Q: What is the target, and where does the antibody Fv sit on it?

Target: MHSDSTTSLLSILRPFKRLVEVGIGSRFDVAHSLSENRIIVATDIHQCNPPDGVQFVLDDICDPLLDLYSKADIIYALNLPPELHQPTLNVALQVKSKFLFTTLGNDFPEIPVRIETTPGETIYWALE

Starting design: VH: EVQLLESGGGLVQPGGSLRLSCAASGFTISNADMNWVRQAPGKGLEWVSSIKANDGSTYYADSVKGRFTISRDNSKNTLYLQMNSLRAEDTAVYYCAGELLISAMDVWGQGTTVTVSS VL: DIQMTQSPSSLSASVGDRVTITCRSSQRTSSAVNWYQQKPGKAPKLLIFVTKVLQSGVPSRFRGSGSETDFTLTISGLQPEDSATYYCQQEYNNRLTFGGGTKVEIK

This is the structural model for those sequences.
């Protein structure tokens, strides 16, 4: 059983075949569910231990290993801190990936986005 | 589970032809960059050919260009290597390898042996 | 066209030793280097990708490093199961190149 947030995110992300999650932190449910039949890499500046099926890589999006992102259909980030909006956009532009994110609490996008509202999340599309 | 299984190797005379197959399971072959890599007896690894996921473009080592053709059949989830005008120096174990991770061959088959000899 | 010069071509070391294998690209590239381990009679297996990232299930005694033209694979605390041949690999302009290999043997 998935929360409204997880359900909304999976509905949006399921069409993509190669995904990279930036800043996975301690929330693994979205990446784990996606990993069942598609390719997903997860990154963070701190060591994380997502379930098998999610390839974790320690990476700083502000000084990224670009080859991690180079084959991504989409880069996504959940509760992305405002200071990381522009650096993540820069990577997505360089590798020609789609990019969407969500924010925490009262944080607002620091970059141009299209807003998509779902029952469980407000989705910010930075690159379509 | 992700697997690659090569077949079609054998003994062939110089100037002959063979077609190698690589059946993929556990992933969709058109979503990966796919490679053929060979290893002559007692020698190192040598890249032979690639087909790219994004646009299906093909690339060949100079030693095989014009004689070998890489292709895939997405309906059969299978990669192929058509080898024509075979030479003694083409004798090797031929591996099928997939780049499911970022620019790295993270899935390999067991290999199939091609022997080119009179 | 890239050539990858790998050294040494072979080495013999004791269990517990630190082993260093080097790989030099003939050109400066923006591309990362991958490392593969191959045991006799087996297919190669990915060990390290993007120069320094360990593949899942690879022991932490393996470490990759380097940039531009000079790359290294280090095994800290060599174990009997590390007896194998190691290859570096790089992709540049859609062409893949392997180093010549380094055979590691246990004394």
């Amino acid at each position: 059983m998935h929360s409204d947030s997880t359900t909304s995110l999976l509905s949006i992300l399921r069409p993509f075949k190669r995904l990279v999650e930036v800043g996975i932190g301690s929330r693994f449910d979205v990446a784990h569910s996606l990993s069942e039949n598609r390719i997903i890499v997860a990154t963070d500046i701190h060591q994380c231990n997502p379930p098998d099926g999610v390839q974790f890589v320690l990476d700083d999006i502000c000084d990224p290993l670009l080859d991690l992102y180079s084959k991504a259909d989409i880069i996504y980030a959940l509760n992305l801190p405002p200071e990381l909006h522009q650096p993540t956009l820069n990577v997505a532009l360089q590798v020609k990936s789609k990019f969407l994110f969500t924010t925490l609490g009262n944080d607002f996008p620091e970059i141009p986005v299209r807003i998509e509202t779902t029952p469980g999340e407000t989705i910010y599309w930075a690159l379509e | 589970e992700v697997q690659l299984l090569e077949s079609g190797g054998g003994l062939v005379q110089p100037g002959g032809s063979l077609r190698l197959s690589c059946a993929a399971s556990g992933f969709t072959i058109s979503n990966a960059d796919m490679n053929w890599v060979r290893q002559a007896p007692g020698k190192g690894l040598e890249w032979v050919s690639s087909i790219k996921a994004n646009d299906g473009s093909t690339y060949y080592a100079d030693s095989v260009k014009g004689r070998f053709t890489i292709s895939r059949d997405n309906s059969k989830n299978t990669l192929y290597l058509q080898m024509n005008s075979l030479r003694a120096e083409d004798t090797a174990v031929y591996y099928c390898a997939g780049e499911l991770l970022i620019s790295a061959m993270d899935v390999w088959g067991q290999g199939t042996t091609v022997t080119v000899s009179s | 066209d890239i050539q990858m010069t790998q050294s040494p071509s072979s080495l013999s070391a004791s269990v517990g030793d630190r082993v260093t294998i080097t790989c030099r690209s003939s050109q400066r590239t923006s591309s990362a280097v991958n490392w593969y381990q191959q045991k006799p009679g087996k297919a190669p297996k990915l060990l390290i990708f993007v120069t320094k990232v360990l593949q899942s299930g690879v022991p932490s005694r393996f470490r990759g490093s380097g940039s531009e033209t000079d790359f290294t694979l280090t095994i800290s605390g060599l174990q009997p199961e590390d007896s194998a041949t190691y290859y570096c690999q790089q992709e540049y302009n859609n062409r893949l190149t392997f180093g010549g290999g380094t055979k590691v043997e246990i004394k």

A: The target is UPF0146 protein HA275_00930 from a Halobacteriales archaeon. All structures and binding outcomes here are computed, not measured. Numbering runs sequentially along each chain, not by an antibody scheme.

The site has a basic part, where VH Asn31 lies against target Lys17, VH Glu99 makes a backbone hydrogen bond with target Arg18, and VH Asp33 and Glu99 form salt bridges with target Lys71. On the more hydrophobic part, VL Phe49 and Val53 cover target Val57, while VL Val50 and Lys52 meet target Leu65. VL Ala32 and Val50 engage target Asp67, and VH Leu101 rests on target Gln55.

Q: What happens with valine in place of VH Leu101, isoleucine in place of VL Val53 and aspartate in place of VL Glu91?

A: Predicted binding decreases. Originally, VH Leu101 meets target Gln55, VL Val53 meets target Val57, and VL Glu91 has no steady partner. The variant cannot be placed reliably on the target, and no single replacement can be blamed. The starting design remains the incumbent, the best so far.

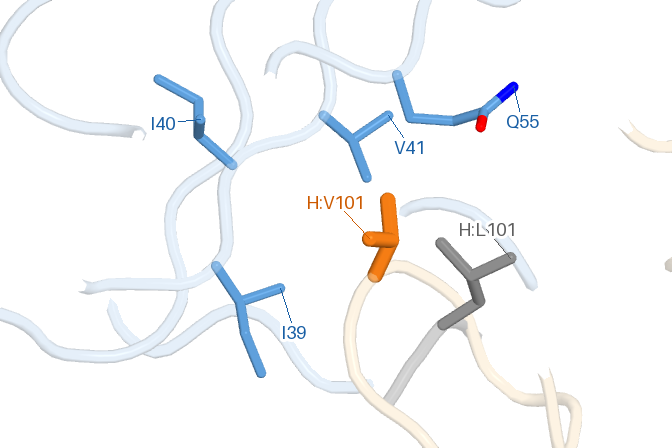
Valine in place of VH Leu101 near target Ile39, Val41 and Gln55, with the old side chain gray, the new orange and the target blue. Only one of the repeated predictions is pictured each time, with dashes for its possible hydrogen bonds; some don't hold up in repeat predictions, and the text doesn't count them.

Q: Does aspartate in place of VH Leu100 make the binder stickier?

A: No, it is predicted to be less sticky. The leucine grazes target Arg18 and Ile39. Aspartate could in principle pair with arginine, but no trustworthy arrangement emerges to support that.

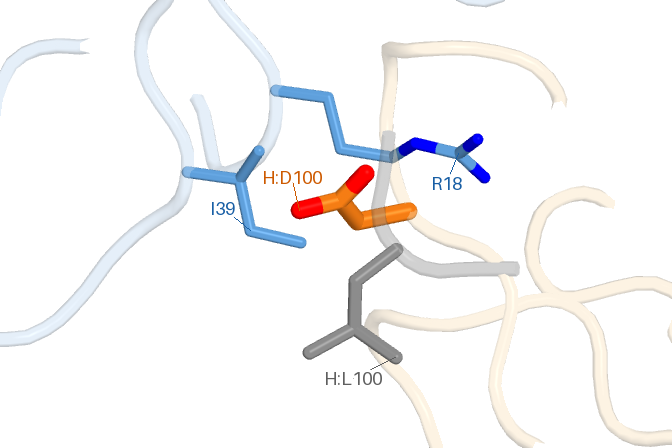
Aspartate in place of VH Leu100, near target Arg18 and Ile39.

Q: Is glutamine in place of VH Asn31 likely to be harmful?

A: Yes, harm is predicted. Glutamine keeps the amide but adds a methylene, which may spoil the fit against target Lys17. Its own position is too uncertain to tell.

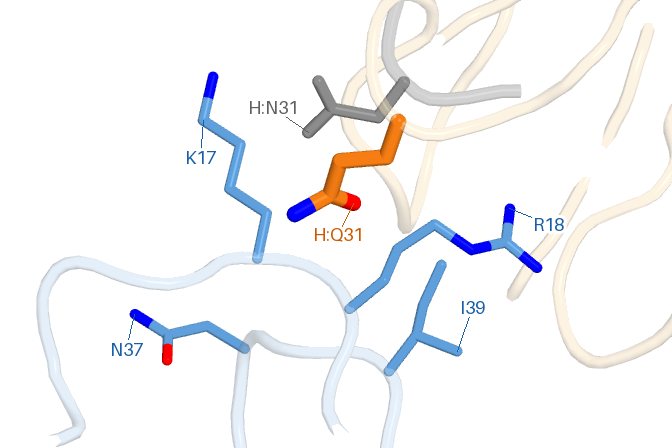
Glutamine in place of VH Asn31, near target Lys17 and Asn37.

Q: Would aspartate in place of VL Lys52 be a step backward?

A: Yes, modelled binding worsens. The lysine lies against target Leu65, probably using its long hydrocarbon stem. Aspartate offers little such surface, though the variant gives no dependable structure to confirm this.

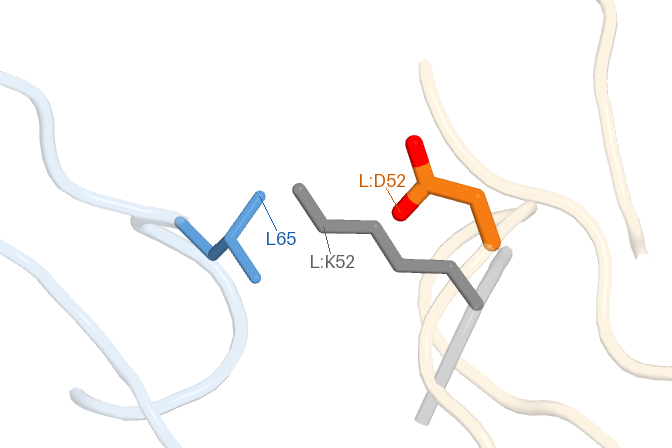
Aspartate in place of VL Lys52, near target Leu65.

Q: How would you characterise tyrosine in place of VH Leu100?

A: Unfavourable: predicted binding suffers. The leucine's light contact with target Arg18 and Ile39 gives way to an uncertain placement. Perhaps the ring is too bulky here.

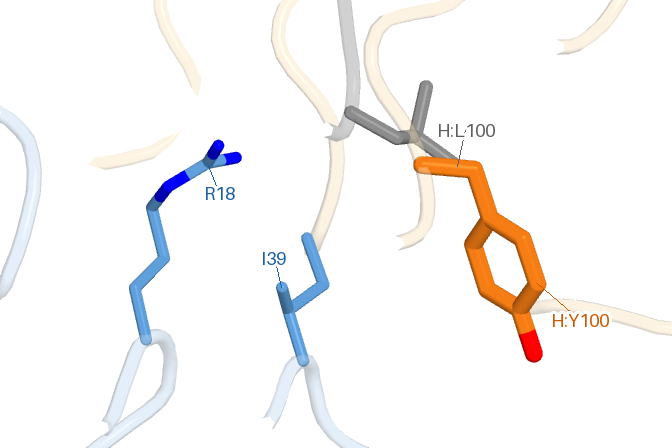
Tyrosine in place of VH Leu100, near target Arg18 and Ile39.

Q: Does aspartate in place of VH Ser103 leave binding unchanged?

A: No, computed binding goes down. The serine brushes target Ser70 and Lys71, while the aspartate's contacts are unresolved. Repulsion from nearby target Asp67 is one possible cause.

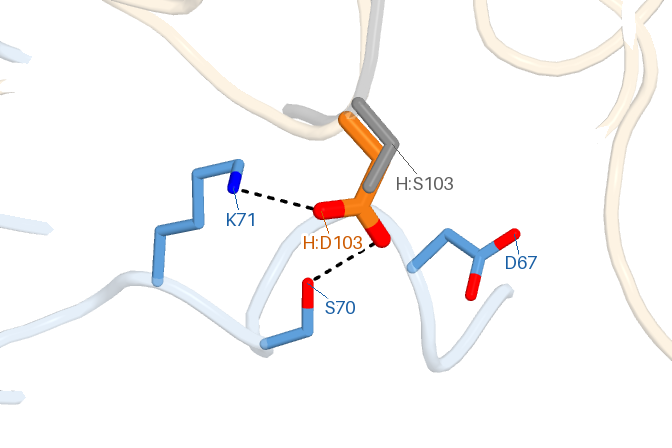
Aspartate in place of VH Ser103, near target Asp67, Ser70 and Lys71.

Q: What happens with tyrosine in place of VH Asn31, aspartate in place of VH Ser103 and tryptophan in place of VL Phe49?

A: Predicted binding decreases. Larger rings replace the side chains touching target Lys17 and Val57, and no convincing complex results. The aspartate is already unfavourable alone, so the rings' own effects are unknown.

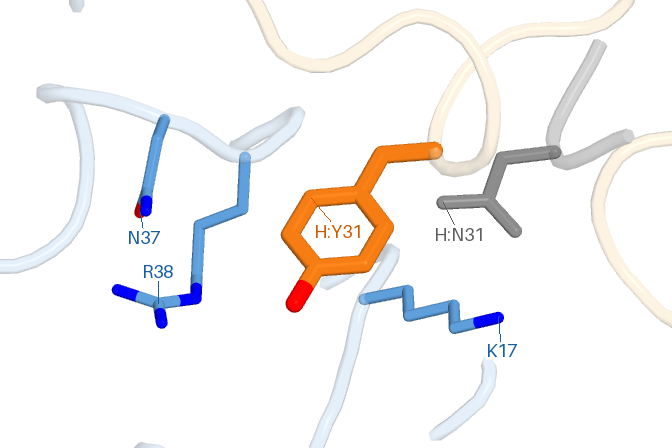
Tyrosine in place of VH Asn31, near target Lys17, Asn37 and Arg38.

Q: Is the binder stickier with lysine in place of VL Thr51, isoleucine in place of VL Val53 and proline in place of VL Arg95?

A: No, it is modelled as less sticky. Of the original residues, only VL Val53 has a steady partner, target Val57. The variant's placement is unreliable, so contacts cannot explain the loss.

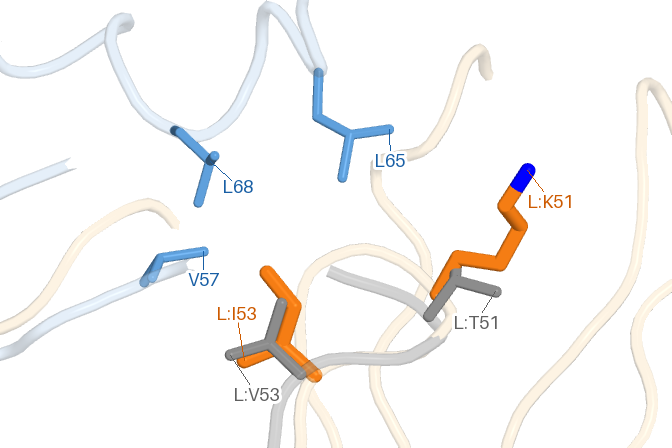
Isoleucine in place of VL Val53 and lysine in place of VL Thr51, with target Val57, Leu65 and Leu68.

Q: Is harm likely from glycine in place of VH Ala32, threonine in place of VH Leu100 and isoleucine in place of VL Val53?

A: No, a large benefit is predicted, and this variant becomes the incumbent. VL Ile53 keeps target Val57 and also reaches Leu65 and Leu68, plausibly filling that hydrophobic patch better. VH Gly32 and Thr100 skim target Ile39, without their predecessors' faint contact with target Arg18.

Elsewhere, VH Thr28 gains a hydrogen bond to target Asn37, and VH Ser30 a backbone one with target Lys17. VH Ile102 takes over target Gln55 from VH Leu101, and VH Glu99 loses its bond with target Arg18. The credit belongs to the combination, especially as the isoleucine also appears in two poorer variants.

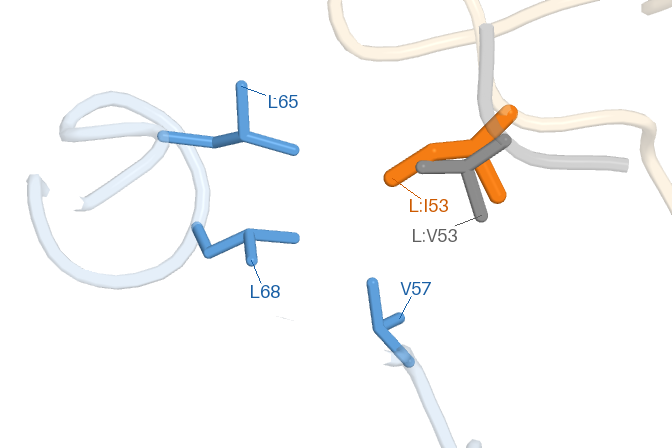
Isoleucine in place of VL Val53, near target Val57, Leu65 and Leu68.

Q: Would methionine in place of VH Ala53 be a step backward?

A: Yes, predicted binding worsens greatly. Alanine just reaches target Lys17 and Arg18, whereas methionine presses against both. VH Ser103 gains a hydrogen bond to target Arg18, but VH Thr28 loses target Asn37, and VH Ser30 and Asn31 lose target Lys17. The extra bulk seems to displace their loop, CDR-H1.

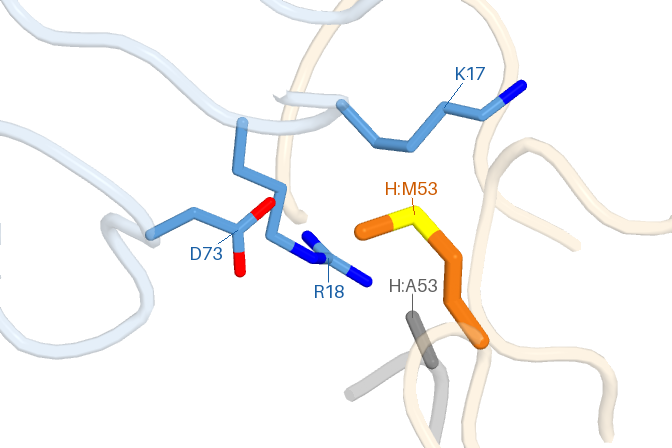
Methionine in place of VH Ala53, near target Lys17, Arg18 and Asp73.

Q: How would you characterise isoleucine in place of VH Met105?

A: Favourable: computed binding improves, and the incumbent takes on this replacement. Neither residue touches the target steadily, so contacts do not explain it. Isoleucine might help shape its loop, CDR-H3.

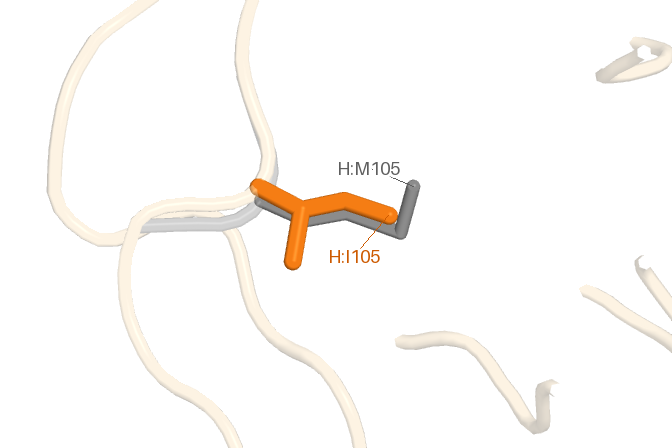
Isoleucine in place of VH Met105, with no target residue close enough to draw.

Q: Does valine in place of VH Ala53 leave binding unchanged?

A: No, predicted binding drops sharply. A light touch on target Arg18 becomes packing against Lys17 and Arg18, and VH Glu99 gains a salt bridge to that arginine. As with methionine, closer contact brings no benefit, suggesting that this position needs a small residue.

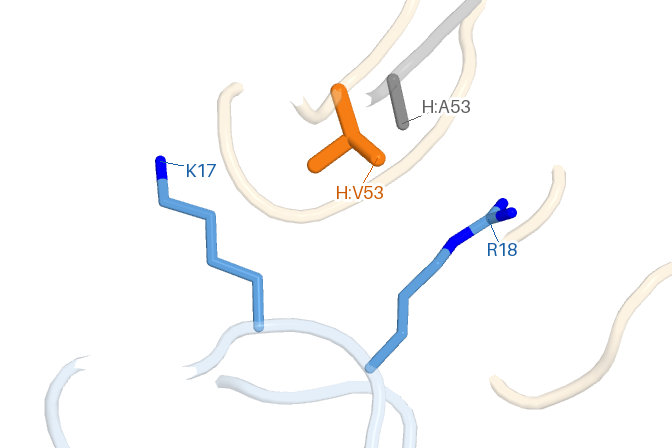
Valine in place of VH Ala53, near target Lys17 and Arg18.

Q: What happens with serine in place of VH Thr100?

A: Predicted binding stays about the same, so the incumbent keeps threonine. Both graze target Ile39, which VH Asn31 now also packs against. Threonine's methyl group appears dispensable.

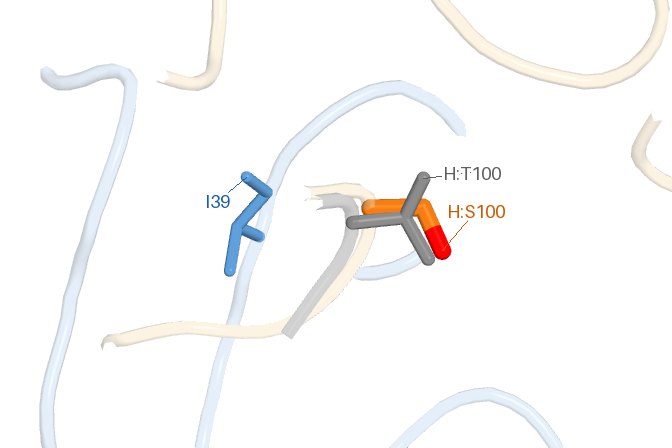
Serine in place of VH Thr100, near target Ile39.

Q: Does serine in place of VL Glu91 make the binder stickier?

A: No, it is predicted to be far less sticky. Although unpaired in the starting design, this glutamate forms a salt bridge with target Lys71 in the incumbent. Short, neutral serine makes no lasting contact, so the lost charge pair is the likely cause.

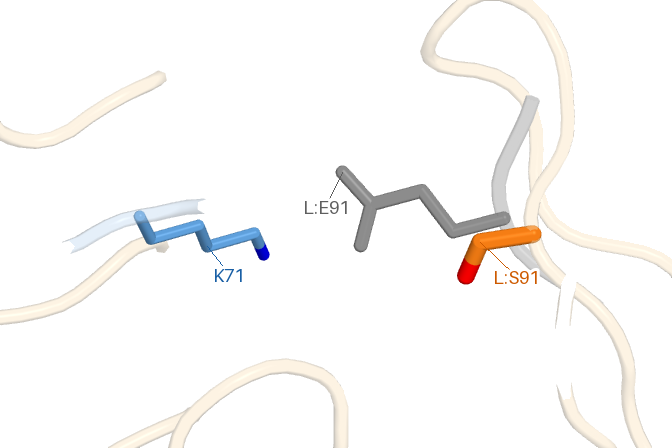
Serine in place of VL Glu91, near target Lys71.

Q: Is harm likely from tyrosine in place of VH Phe27, alanine in place of VH Asn31 and phenylalanine in place of VH Asp33?

A: Yes, the predicted harm is large. VH Phe33 lies against target Arg18 and Lys71 but cannot keep aspartate's salt bridges to them. VH Ala31 retains target Lys17, adds target Ile39, and trades a hydrogen bond to the backbone of target Asn37 for a backbone bond with target Arg18.

VH Tyr27 newly brushes target Ile39, and VH Leu101 settles against it. Meanwhile VH Thr28 loses target Asn37, and VL Ala32 and Ile53 lose their packing on target Asp67 and Val57 respectively. The missing charge is a plausible cause, but is not isolated.

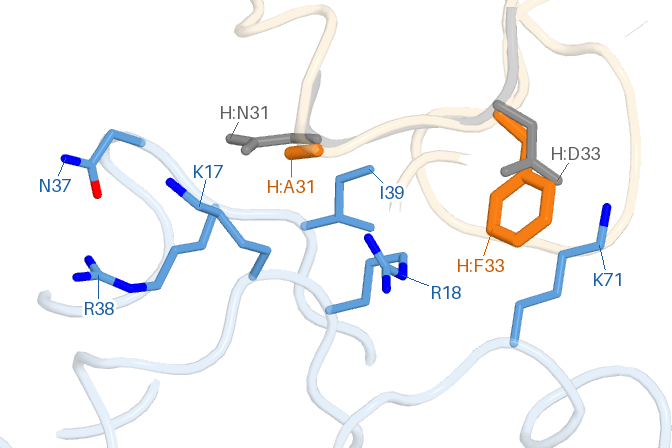
Alanine in place of VH Asn31 and phenylalanine in place of VH Asp33, with target Lys17, Arg18, Asn37, Ile39 and Lys71.

Q: Which design is best overall?

A: The incumbent carrying VH Gly32, Thr100 and Ile105 with VL Ile53, which is predicted to bind far better than the start, with a confidently modelled interface.

Final design: VH: EVQLLESGGGLVQPGGSLRLSCAASGFTISNGDMNWVRQAPGKGLEWVSSIKANDGSTYYADSVKGRFTISRDNSKNTLYLQMNSLRAEDTAVYYCAGETLISAIDVWGQGTTVTVSS VL: DIQMTQSPSSLSASVGDRVTITCRSSQRTSSAVNWYQQKPGKAPKLLIFVTKILQSGVPSRFRGSGSETDFTLTISGLQPEDSATYYCQQEYNNRLTFGGGTKVEIK

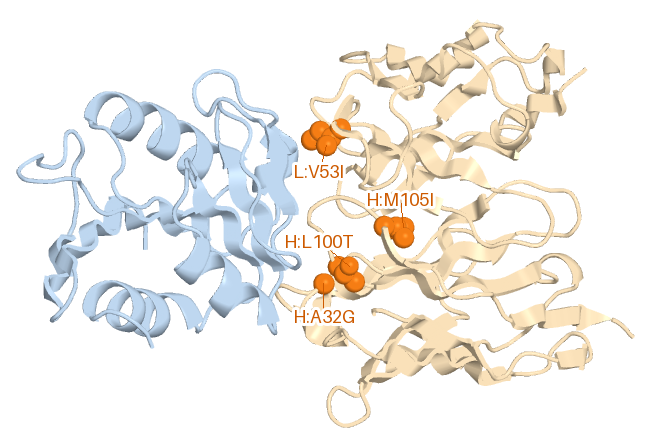
The final complex, with the target pale blue, the binder pale orange and side chains that differ from the start as orange spheres.

Q: What does this target want from a binder?

A: The predictions favour acidic side chains around target Lys71: VH Asp33, VH Glu99 and VL Glu91, which may also offset the like charge of nearby VH Lys52. VH Asp33 additionally pairs with target Arg18.

They favour aliphatic packing, with VL Ile53 on target Val57, Leu65 and Leu68, VH Ile102 on target Val41 and Leu68, VH Leu101 on target Gln55, and VL Lys52 on target Leu65. Compact polar residues supply hydrogen bonds, from VH Thr28 and Asn31 to target Asn37, and from VH Ser103 to the backbone of target Asp67.

At the margins, the predictions prefer alanine at VH 53, threonine or serine at VH 100, and isoleucine at VH 105. They argue against enlarging VH Asn31 or Ala53, placing tyrosine at VH 100, removing the acids facing target Lys71, or adding aspartate at VH 100, VH 103 or VL 52.